The starting design was a 70-residue minibinder directed against an alpha/beta fold hydrolase.

Target sequence: MIEVVYFAHGMESGPWGSKIRLLADIATNRGLTVESPDYSHTRDGREREAQLCRLLEEDSRARLLVGSSMGGWVSCRAANQHPPVGLFLMAPAFEMPEHPSAMIPDGVPTWIIHGWDDDVVPPKQSLDRSVGHRLLLVPDGHRLGATFGELGGFFANCLDTLGAIESSPH

Starting binder sequence: MPKPITEVIVLFKDATPKEIVDKLEEIFAMVRPDVDLNANLIILGEDEDKVIVMSFDEEEFEEYKRRVRR

Predicted starting complex, target first:
Amino acid sequence: MIEVVYFAHGMESGPWGSKIRLLADIATNRGLTVESPDYSHTRDGREREAQLCRLLEEDSRARLLVGSSMGGWVSCRAANQHPPVGLFLMAPAFEMPEHPSAMIPDGVPTWIIHGWDDDVVPPKQSLDRSVGHRLLLVPDGHRLGATFGELGGFFANCLDTLGAIESSPH
Amino acid sequence: MPKPITEVIVLFKDATPKEIVDKLEEIFAMVRPDVDLNANLIILGEDEDKVIVMSFDEEEFEEYKRRVRR
């Protein structure tokens, strides 16, 4: 059962941008604790990854990792070192210059939402990683600003699905 | 325990049938040939219509394209 949601923001928003506030509200309405560390001290994805990994090492709570853009890269990298209950990724930048490719770890249920008009992170990055996972493609750009309702619904479905899986007798 | 699920949902808003076909062809062209993909097609008109496509059936998609393109 998930106890906490960790958000990893991208380069263009802080820890409490509009997407994170939307999803945090959904999570807290379901009784979940939310953590949204501020990664703005660095533009280096590997430094952000190290920060998240240190937080996860000191936290025994079962968690969902949620990442946007560069934060998606960070979340996947951390997930490979500290496997979460699930991953929820928004326009994730699996491929970034001068960074190793991020991979979704085996056995971690993963939801990806991506705008098909995204001209910052090509949606092909998410399509190439869709096998075994859930991908929602929307008529939107990188910021997902025109499809907030669908983003919220997809996240609510993610939380409900992960709750149902963990409460199953099997 | 739950099996891994591949689910690709493509949301359309205010799209004509021609626009839907054209976008789906663009999306399918992006998929690597070695990626085995199950896709669910969700078509939302001005509100929330939903059409689910459970697999890559080339024959079904070709028939749909013929009807749409006349």
């Amino acid at each position: 059962m998930i106890e906490v949601v960790y958000f990893a923001h991208g380069m263009e928003s802080g820890p409490w941008g509009s997407k994170i506030r939307l999803l945090a509200d959904i999570a807290t309405n379901r009784g979940l604790t939310v953590e949204s560390p501020d990664y703005s001290h660095t533009r280096d994805g590997r430094e952000r990854e190290a920060q998240l990994c240190r937080l996860l090492e000191e936290d025994s709570r079962a968690r969902l990792l949620v990442g946007s853009s560069m934060g998606g890269w960070v979340s996947c990298r951390a997930a490979n070192q500290h496997p979460p209950v699930g991953l929820f990724l928004m326009a994730p930048a699996f491929e970034m210059p001068e960074h190793p490719s991020a991979m979704i770890p085996d056995g971690v249920p993963t939801w990806i939402i991506h705008g098909w008009d995204d001209d910052v992170v090509p949606p092909k990055q998410s399509l190439d990683r869709s096998v075994g996972h859930r991908l929602l493609l929307v008529p939107d750009g990188h910021r997902l600003g025109a499809t907030f309702g669908e983003l919220g619904g997809f996240f609510a479905n993610c939380l409900d699905t992960l709750g149902a899986i963990e409460s199953s007798p099997h | 325990m739950p099996k891994p699920i591949t689910e690709v949902i493509v949301l359309f808003k205010d799209a004509t049938p021609k626009e839907i076909v054209d976008k789906l062809e663009e999306i399918f062209a992006m998929v690597r040939p070695d990626v085995d993909l199950n896709a669910n097609l969700i078509i939302l008109g001005e509100d929330e219509d939903k059409v689910i496509v459970m697999s890559f059936d080339e024959e079904e998609f070709e028939e749909y394209k013929r009807r749409v393109r006349r």

All structures and effects on binding described here were computed by modelling, not measured.

The binder laid its first strand alongside a target strand, with backbone hydrogen bonds from Ile5, Glu7, Ile9 and Leu11 to the target's His133, Leu135 and Leu137. Near one end, binder Thr6 touched target Val131; at the other, binder Lys13 formed a salt bridge with target Glu150. The binder's Val10, Phe12 and Lys23 gathered around target Trp116. Ile27 and Met30, in the binder's first helix, leaned on the target helix bearing Leu127, and Arg32, in the following loop, met target Asp128.

## Variant 1: positions 6, 9 and 32

Mutating threonine 6 to proline, isoleucine 9 to serine and arginine 32 to glutamine left predicted binding about the same. Pro6 lost threonine's contacts with target Val131 and Gly132, the neighbouring backbone bonds to target His133 disappeared, and Gln32 only grazed the target. Ser9, however, kept the backbone bonds to target Leu135 and Leu137, suggesting that this pairing did not require isoleucine. The starting design remained the current lead.

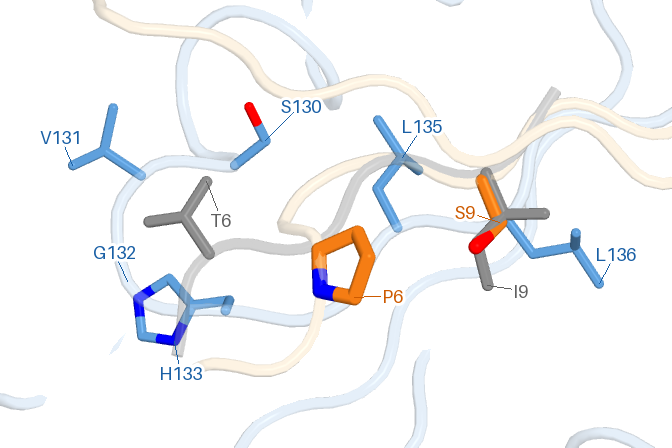
Isoleucine 9 to serine and threonine 6 to proline near target Val131, Leu135 and Leu136, with old side chains gray, new ones orange and target residues blue. In every panel, a dashed line is a polar contact in that particular model; only those that persist from model to model count as bonds in the text.

## Variant 2: positions 7 and 27

With glutamate 7 changed to aspartate and isoleucine 27 to tryptophan, predicted affinity fell sharply, and no reliable pose emerged. Glu7 had paired with the target strand, while Ile27 had rested on target Leu127 and Leu137. Aspartate's low strand propensity or tryptophan's bulk could have been responsible.

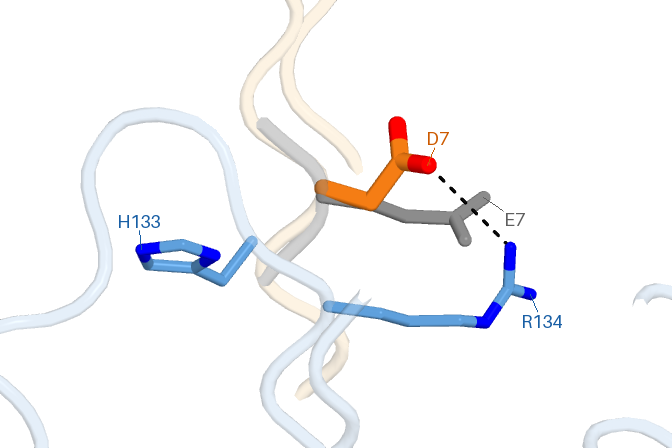
Glutamate 7 to aspartate, beside target His133 and Arg134.

## Variant 3: positions 6, 9 and 11

Threonine 6 to isoleucine, isoleucine 9 to valine and leucine 11 to histidine gave a much poorer predicted binder that could not be placed with confidence. Leu11 had lain against target Val138, Pro139 and Glu150, a partly nonpolar patch that histidine may suit less well. Ile6 also lacked threonine's hydrogen-bonding hydroxyl, so the cause was ambiguous.

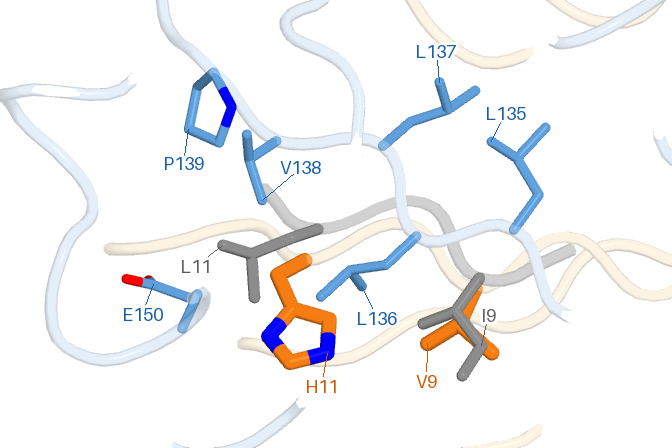
Leucine 11 to histidine and isoleucine 9 to valine, along target Leu135 to Pro139.

## Variant 4: positions 11 and 36

Computed binding went down steeply when leucine 11 was changed to arginine and aspartate 36 to threonine. The model found no convincing complex. Since Asp36, in the second strand, had scarcely reached target Val131, the loss of Leu11 was the likelier cause, despite the possibility of arginine pairing with target Glu150.

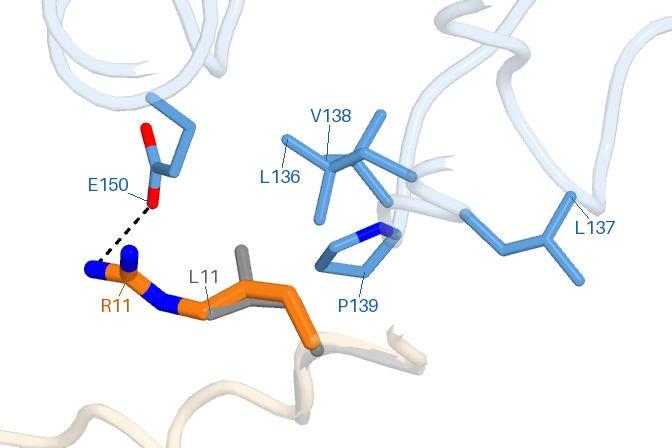
Leucine 11 to arginine, near target Val138, Pro139 and Glu150.

## Variant 5: positions 5 and 9

Isoleucine 5 to leucine and isoleucine 9 to phenylalanine made little difference to predicted affinity. Leu5 lost the backbone bond to target His133, but Phe9 preserved the strand pairing and the contact with target Leu136. Position 9 had now accepted both a small polar side chain and a large aromatic one, as might be expected where the backbone does most of the work. The current lead was unchanged.

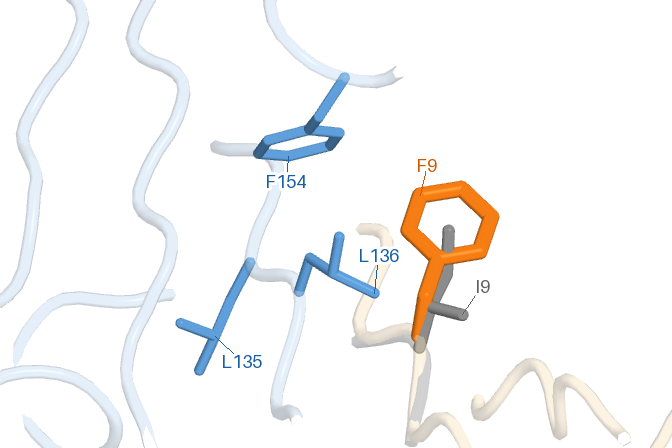
Isoleucine 9 to phenylalanine, with target Leu135, Leu136 and Phe154.

## Variant 6: positions 6, 7 and 30

The modelled interface deteriorated severely with threonine 6 to serine, glutamate 7 to tyrosine and methionine 30 to leucine, leaving no dependable pose. Met30 had spanned target Pro123, Lys124 and Leu127, and branched leucine may not reproduce its flexible reach. The strand mutations, facing target Val131 to Arg134, could equally have contributed.

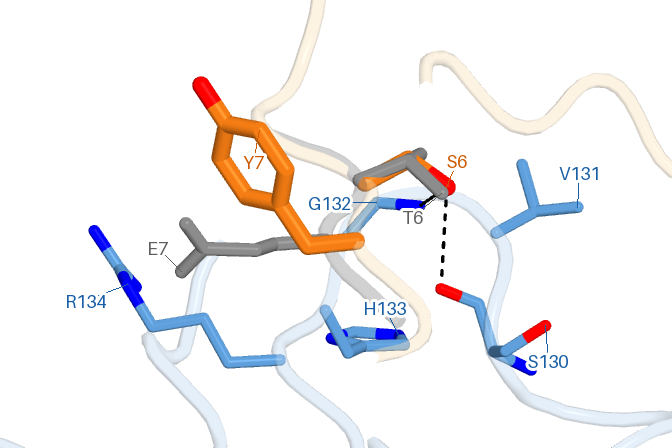
Threonine 6 to serine and glutamate 7 to tyrosine, opposite target Ser130 to Arg134.

## Variant 7: positions 2, 6 and 13

Proline 2 to phenylalanine, threonine 6 to tyrosine and lysine 13 to arginine produced a far better predicted binder. Tyr6 gave up threonine's bond to target Gly132 but extended its packing from Val131 to Leu127 and Asp128. Arg13 retained the salt bridge to target Glu150, while Phe2, like the proline before it, made no lasting contact.

Binder Val8 gained a contact with target Leu137, and the backbone bonds to target His133 vanished, suggesting that they were dispensable. Broader packing at position 6 and arginine's capacity for multiple hydrogen bonds were both plausible benefits, though neither was isolated. This variant became the current lead.

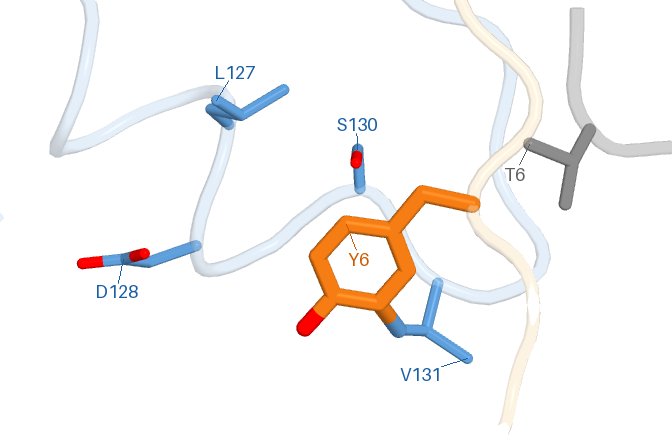
Threonine 6 to tyrosine near target Leu127, Asp128 and Val131, with the old binder superimposed on the new pose.

## Variant 8: positions 8, 9 and 12

Predicted binding was much weaker after valine 8 to leucine, isoleucine 9 to leucine and phenylalanine 12 to valine, and the binder's placement became uncertain. Val8 had fitted against target Leu135 and Leu137, and Phe12 against target Trp116. Every replacement was hydrophobic, so shape or strand preference probably mattered as well as nonpolar character.

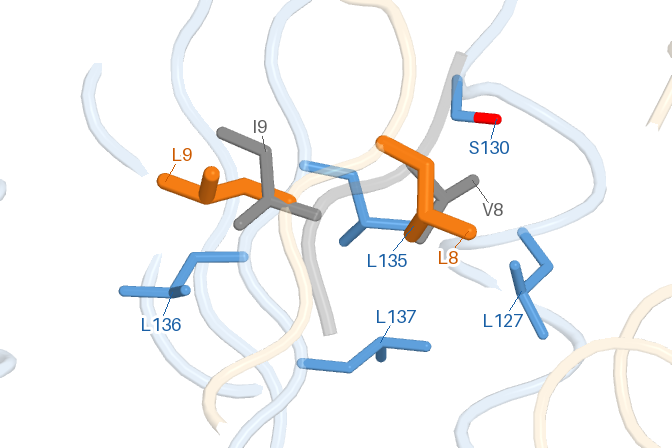
Isoleucine 9 to leucine and valine 8 to leucine, beside target Leu135, Leu136 and Leu137.

## Variant 9: positions 6, 12 and 13

Tyrosine 6 to proline, phenylalanine 12 to methionine and arginine 13 to glutamate caused a large fall in predicted affinity. No trustworthy pose remained. The mutations removed the rings that had met target Leu127 and Trp116, and put a negative charge where Arg13 had paired with target Glu150. Repulsion there was one reasonable explanation.

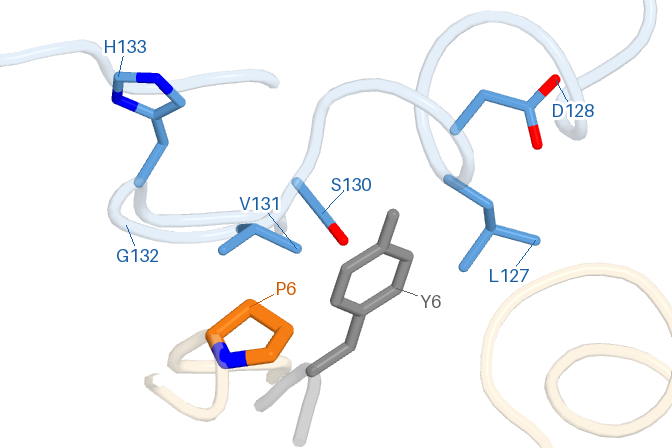
Tyrosine 6 to proline, near target Leu127, Asp128 and Val131.

## Variant 10: positions 13, 23 and 32

Changing arginine 13 to tyrosine, lysine 23 to serine and arginine 32 to glutamine sent computed binding far down, with no credible complex. In the current lead, Arg13 and Lys23 formed salt bridges with target Glu150 and Asp117, and Arg32 bonded to the backbone of target Asp128. Stripping positive charge from these acidic sites probably hurt, although Gln32 had been tolerated in variant 1.

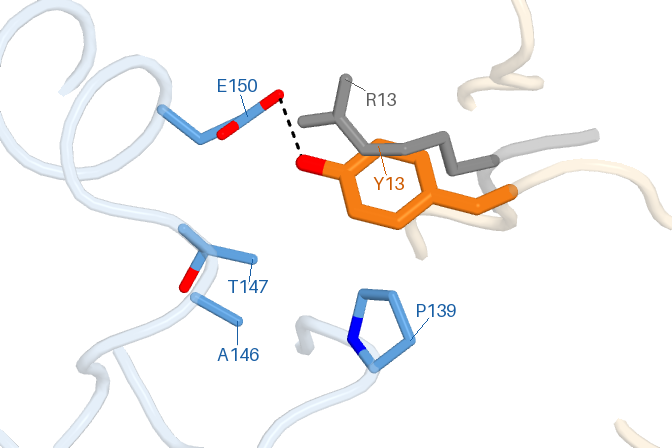
Arginine 13 to tyrosine, with target Pro139, Thr147 and Glu150.

## Variant 11: positions 9, 13 and 30

Isoleucine 9 to phenylalanine, arginine 13 to serine and methionine 30 to tryptophan yielded a much poorer predicted binder. Phe9 again kept the strand pairing, but Ser13 no longer engaged target Glu150. Trp30 traded methionine's contacts with target Lys124 for packing on Pro123 and Leu127, and binder Lys23 lost its salt bridge to target Asp117. Intact backbone pairing thus seemed insufficient when the surrounding interactions were disturbed.

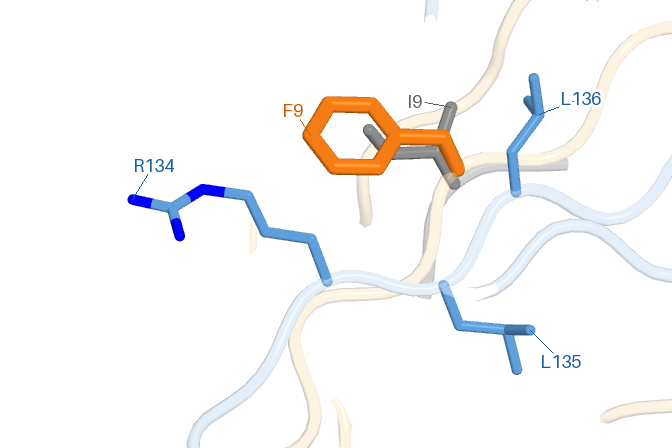
Isoleucine 9 to phenylalanine, alongside target Arg134, Leu135 and Leu136.

## Variant 12: positions 7, 9 and 13

With glutamate 7 to serine, isoleucine 9 to threonine and arginine 13 to tyrosine, the modelled interface deteriorated greatly and lacked a reliable arrangement. Glu7 had only brushed target His133 in the current lead, and position 9 had previously accepted serine. Suspicion therefore fell mainly on losing the salt bridge from Arg13 to target Glu150.

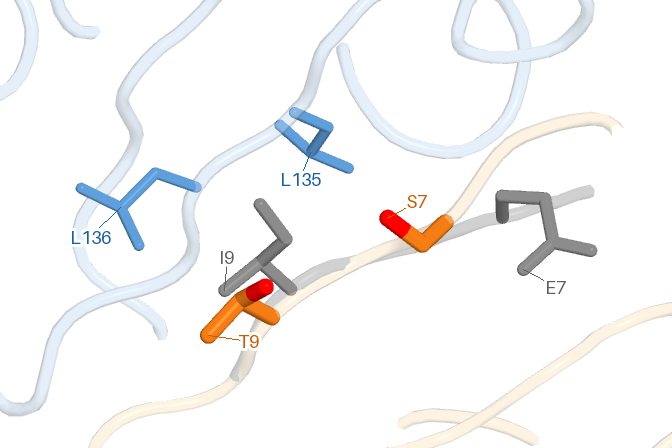
Isoleucine 9 to threonine and glutamate 7 to serine, with target Leu135 and Leu136.

## Variant 13: positions 7, 11 and 27

Predicted affinity fell a long way with glutamate 7 to histidine, leucine 11 to isoleucine and isoleucine 27 to tyrosine. The model could not settle on a pose. Isoleucine branches closer to the backbone than leucine and may have fitted less well by target Val138 and Pro139; alternatively, Tyr27 may have crowded target Leu137.

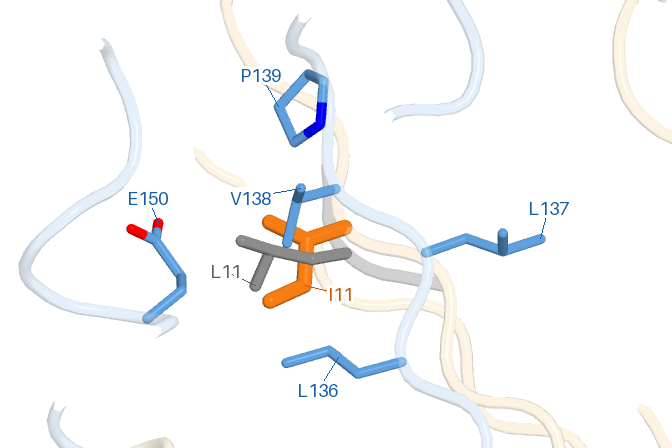
Leucine 11 to isoleucine, next to target Val138, Pro139 and Glu150.

## Variant 14: positions 9, 23 and 32

Isoleucine 9 to methionine, lysine 23 to serine and arginine 32 to tyrosine made predicted binding far weaker, without a well-defined complex. Serine was presumably too short to replace Lys23 against target Trp116 and could not form its salt bridge to Asp117. Tyr32 removed another positive charge, beside target Asp128.

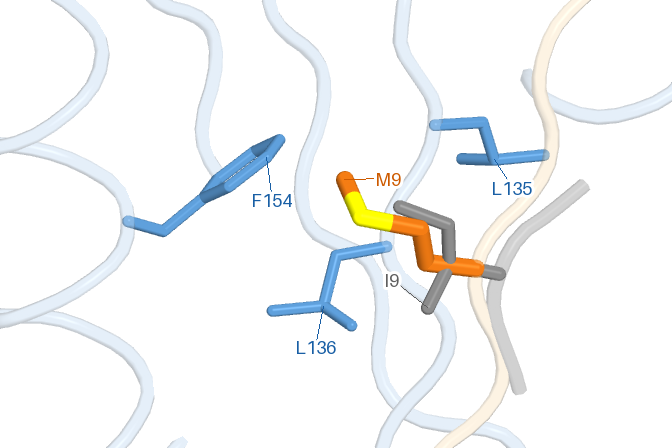
Isoleucine 9 to methionine, near target Leu135, Leu136 and Phe154.

## Variant 15: positions 6 and 18

Computed binding went up with tyrosine 6 to asparagine and lysine 18 to glutamate. Asn6 exchanged tyrosine's broad packing for hydrogen bonds to target Ser130 and the backbone of Leu127, while staying against Val131. Binder Val35 also regained contact with Val131. A small amide apparently suited the polar groups at the end of this target helix. Position 18, in the first helix, had no steady target contact before or after, although an indirect effect could not be excluded. Both mutations were carried forward in the new current lead.

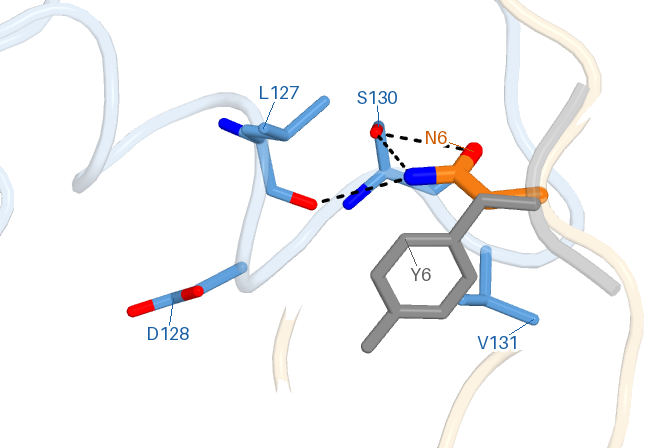
Tyrosine 6 to asparagine, beside target Leu127, Ser130 and Val131.

## Variant 16: positions 11 and 12

Leucine 11 to valine and phenylalanine 12 to leucine lowered predicted affinity. Val11 kept its backbone bond to target Leu137 and its packing on Val138 and Pro139, but no longer reached Glu150. Leu12 lost touch with target Trp116. Binder Val10 also lost contact with target Leu137, and Lys23 its salt bridge to target Asp117, suggesting that the smaller side chains loosened the surrounding interface.

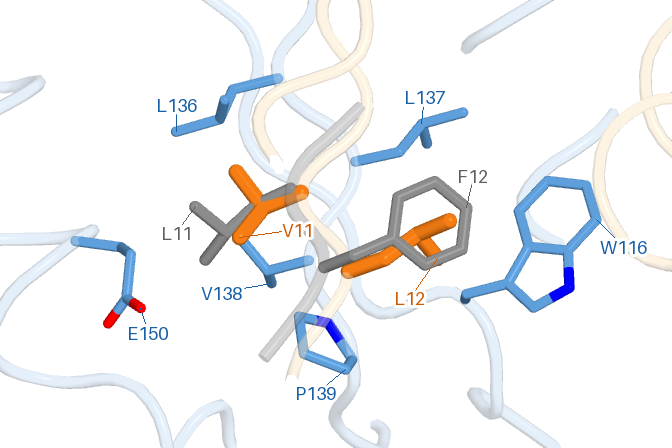
Leucine 11 to valine and phenylalanine 12 to leucine, with target Trp116, Val138, Pro139 and Glu150.

## Variant 17: positions 11, 23 and 32

Leucine 11 to tryptophan, lysine 23 to arginine and arginine 32 to leucine gave much weaker predicted binding and no secure pose. Tryptophan may have been too large for the site by target Val138 and Pro139. Arg23 conserved the charge facing target Asp117, but Leu32 could not supply a side-chain hydrogen bond to target Asp128. Their separate effects remained unresolved.

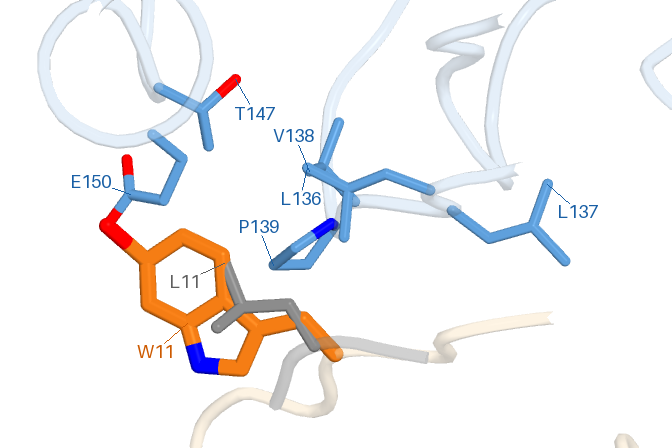
Leucine 11 to tryptophan, near target Val138, Pro139 and Glu150.

## The final design

Variant 15 was the best overall, a far better predicted binder than the starting design, with a confidently modelled interface. It carried proline 2 to phenylalanine, threonine 6 to asparagine, lysine 13 to arginine and lysine 18 to glutamate.

Final binder sequence: MFKPINEVIVLFRDATPEEIVDKLEEIFAMVRPDVDLNANLIILGEDEDKVIVMSFDEEEFEEYKRRVRR

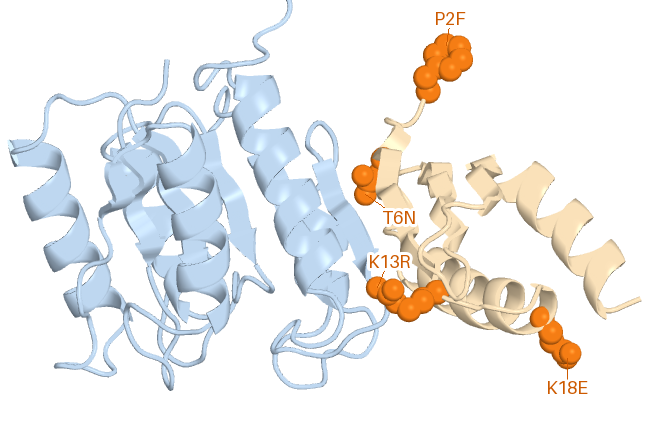
The final complex, with the target pale blue, the binder pale orange and side chains that differ from the start as orange spheres.

The predictions favored a binder strand paired with target Leu135 and Leu137 through the backbone of positions 9 and 11. Position 9 accepted varied side chains, whereas every variant replacing Leu11 fared worse, pointing to a medium-sized nonpolar residue against target Val138 and Pro139. The best designs also kept compact Val8, Val10 and Ile27 against target Leu137, aromatic Phe12 against Trp116, and flexible Met30 against the helix bearing Leu127.

Around this core, the predictions favored asparagine at binder position 6, bonding to target Leu127 and Ser130, and positive residues facing the target's acids: Arg13 at Glu150, Lys23 at Asp117 and, less certainly, Arg32 at Asp128. Because mutations always came in groups, these preferences remained inferences. The changes to avoid appeared to be removing the positive charge at 13 or 23, replacing Leu11, shrinking Phe12, and placing bulky aromatics at 27 or 30.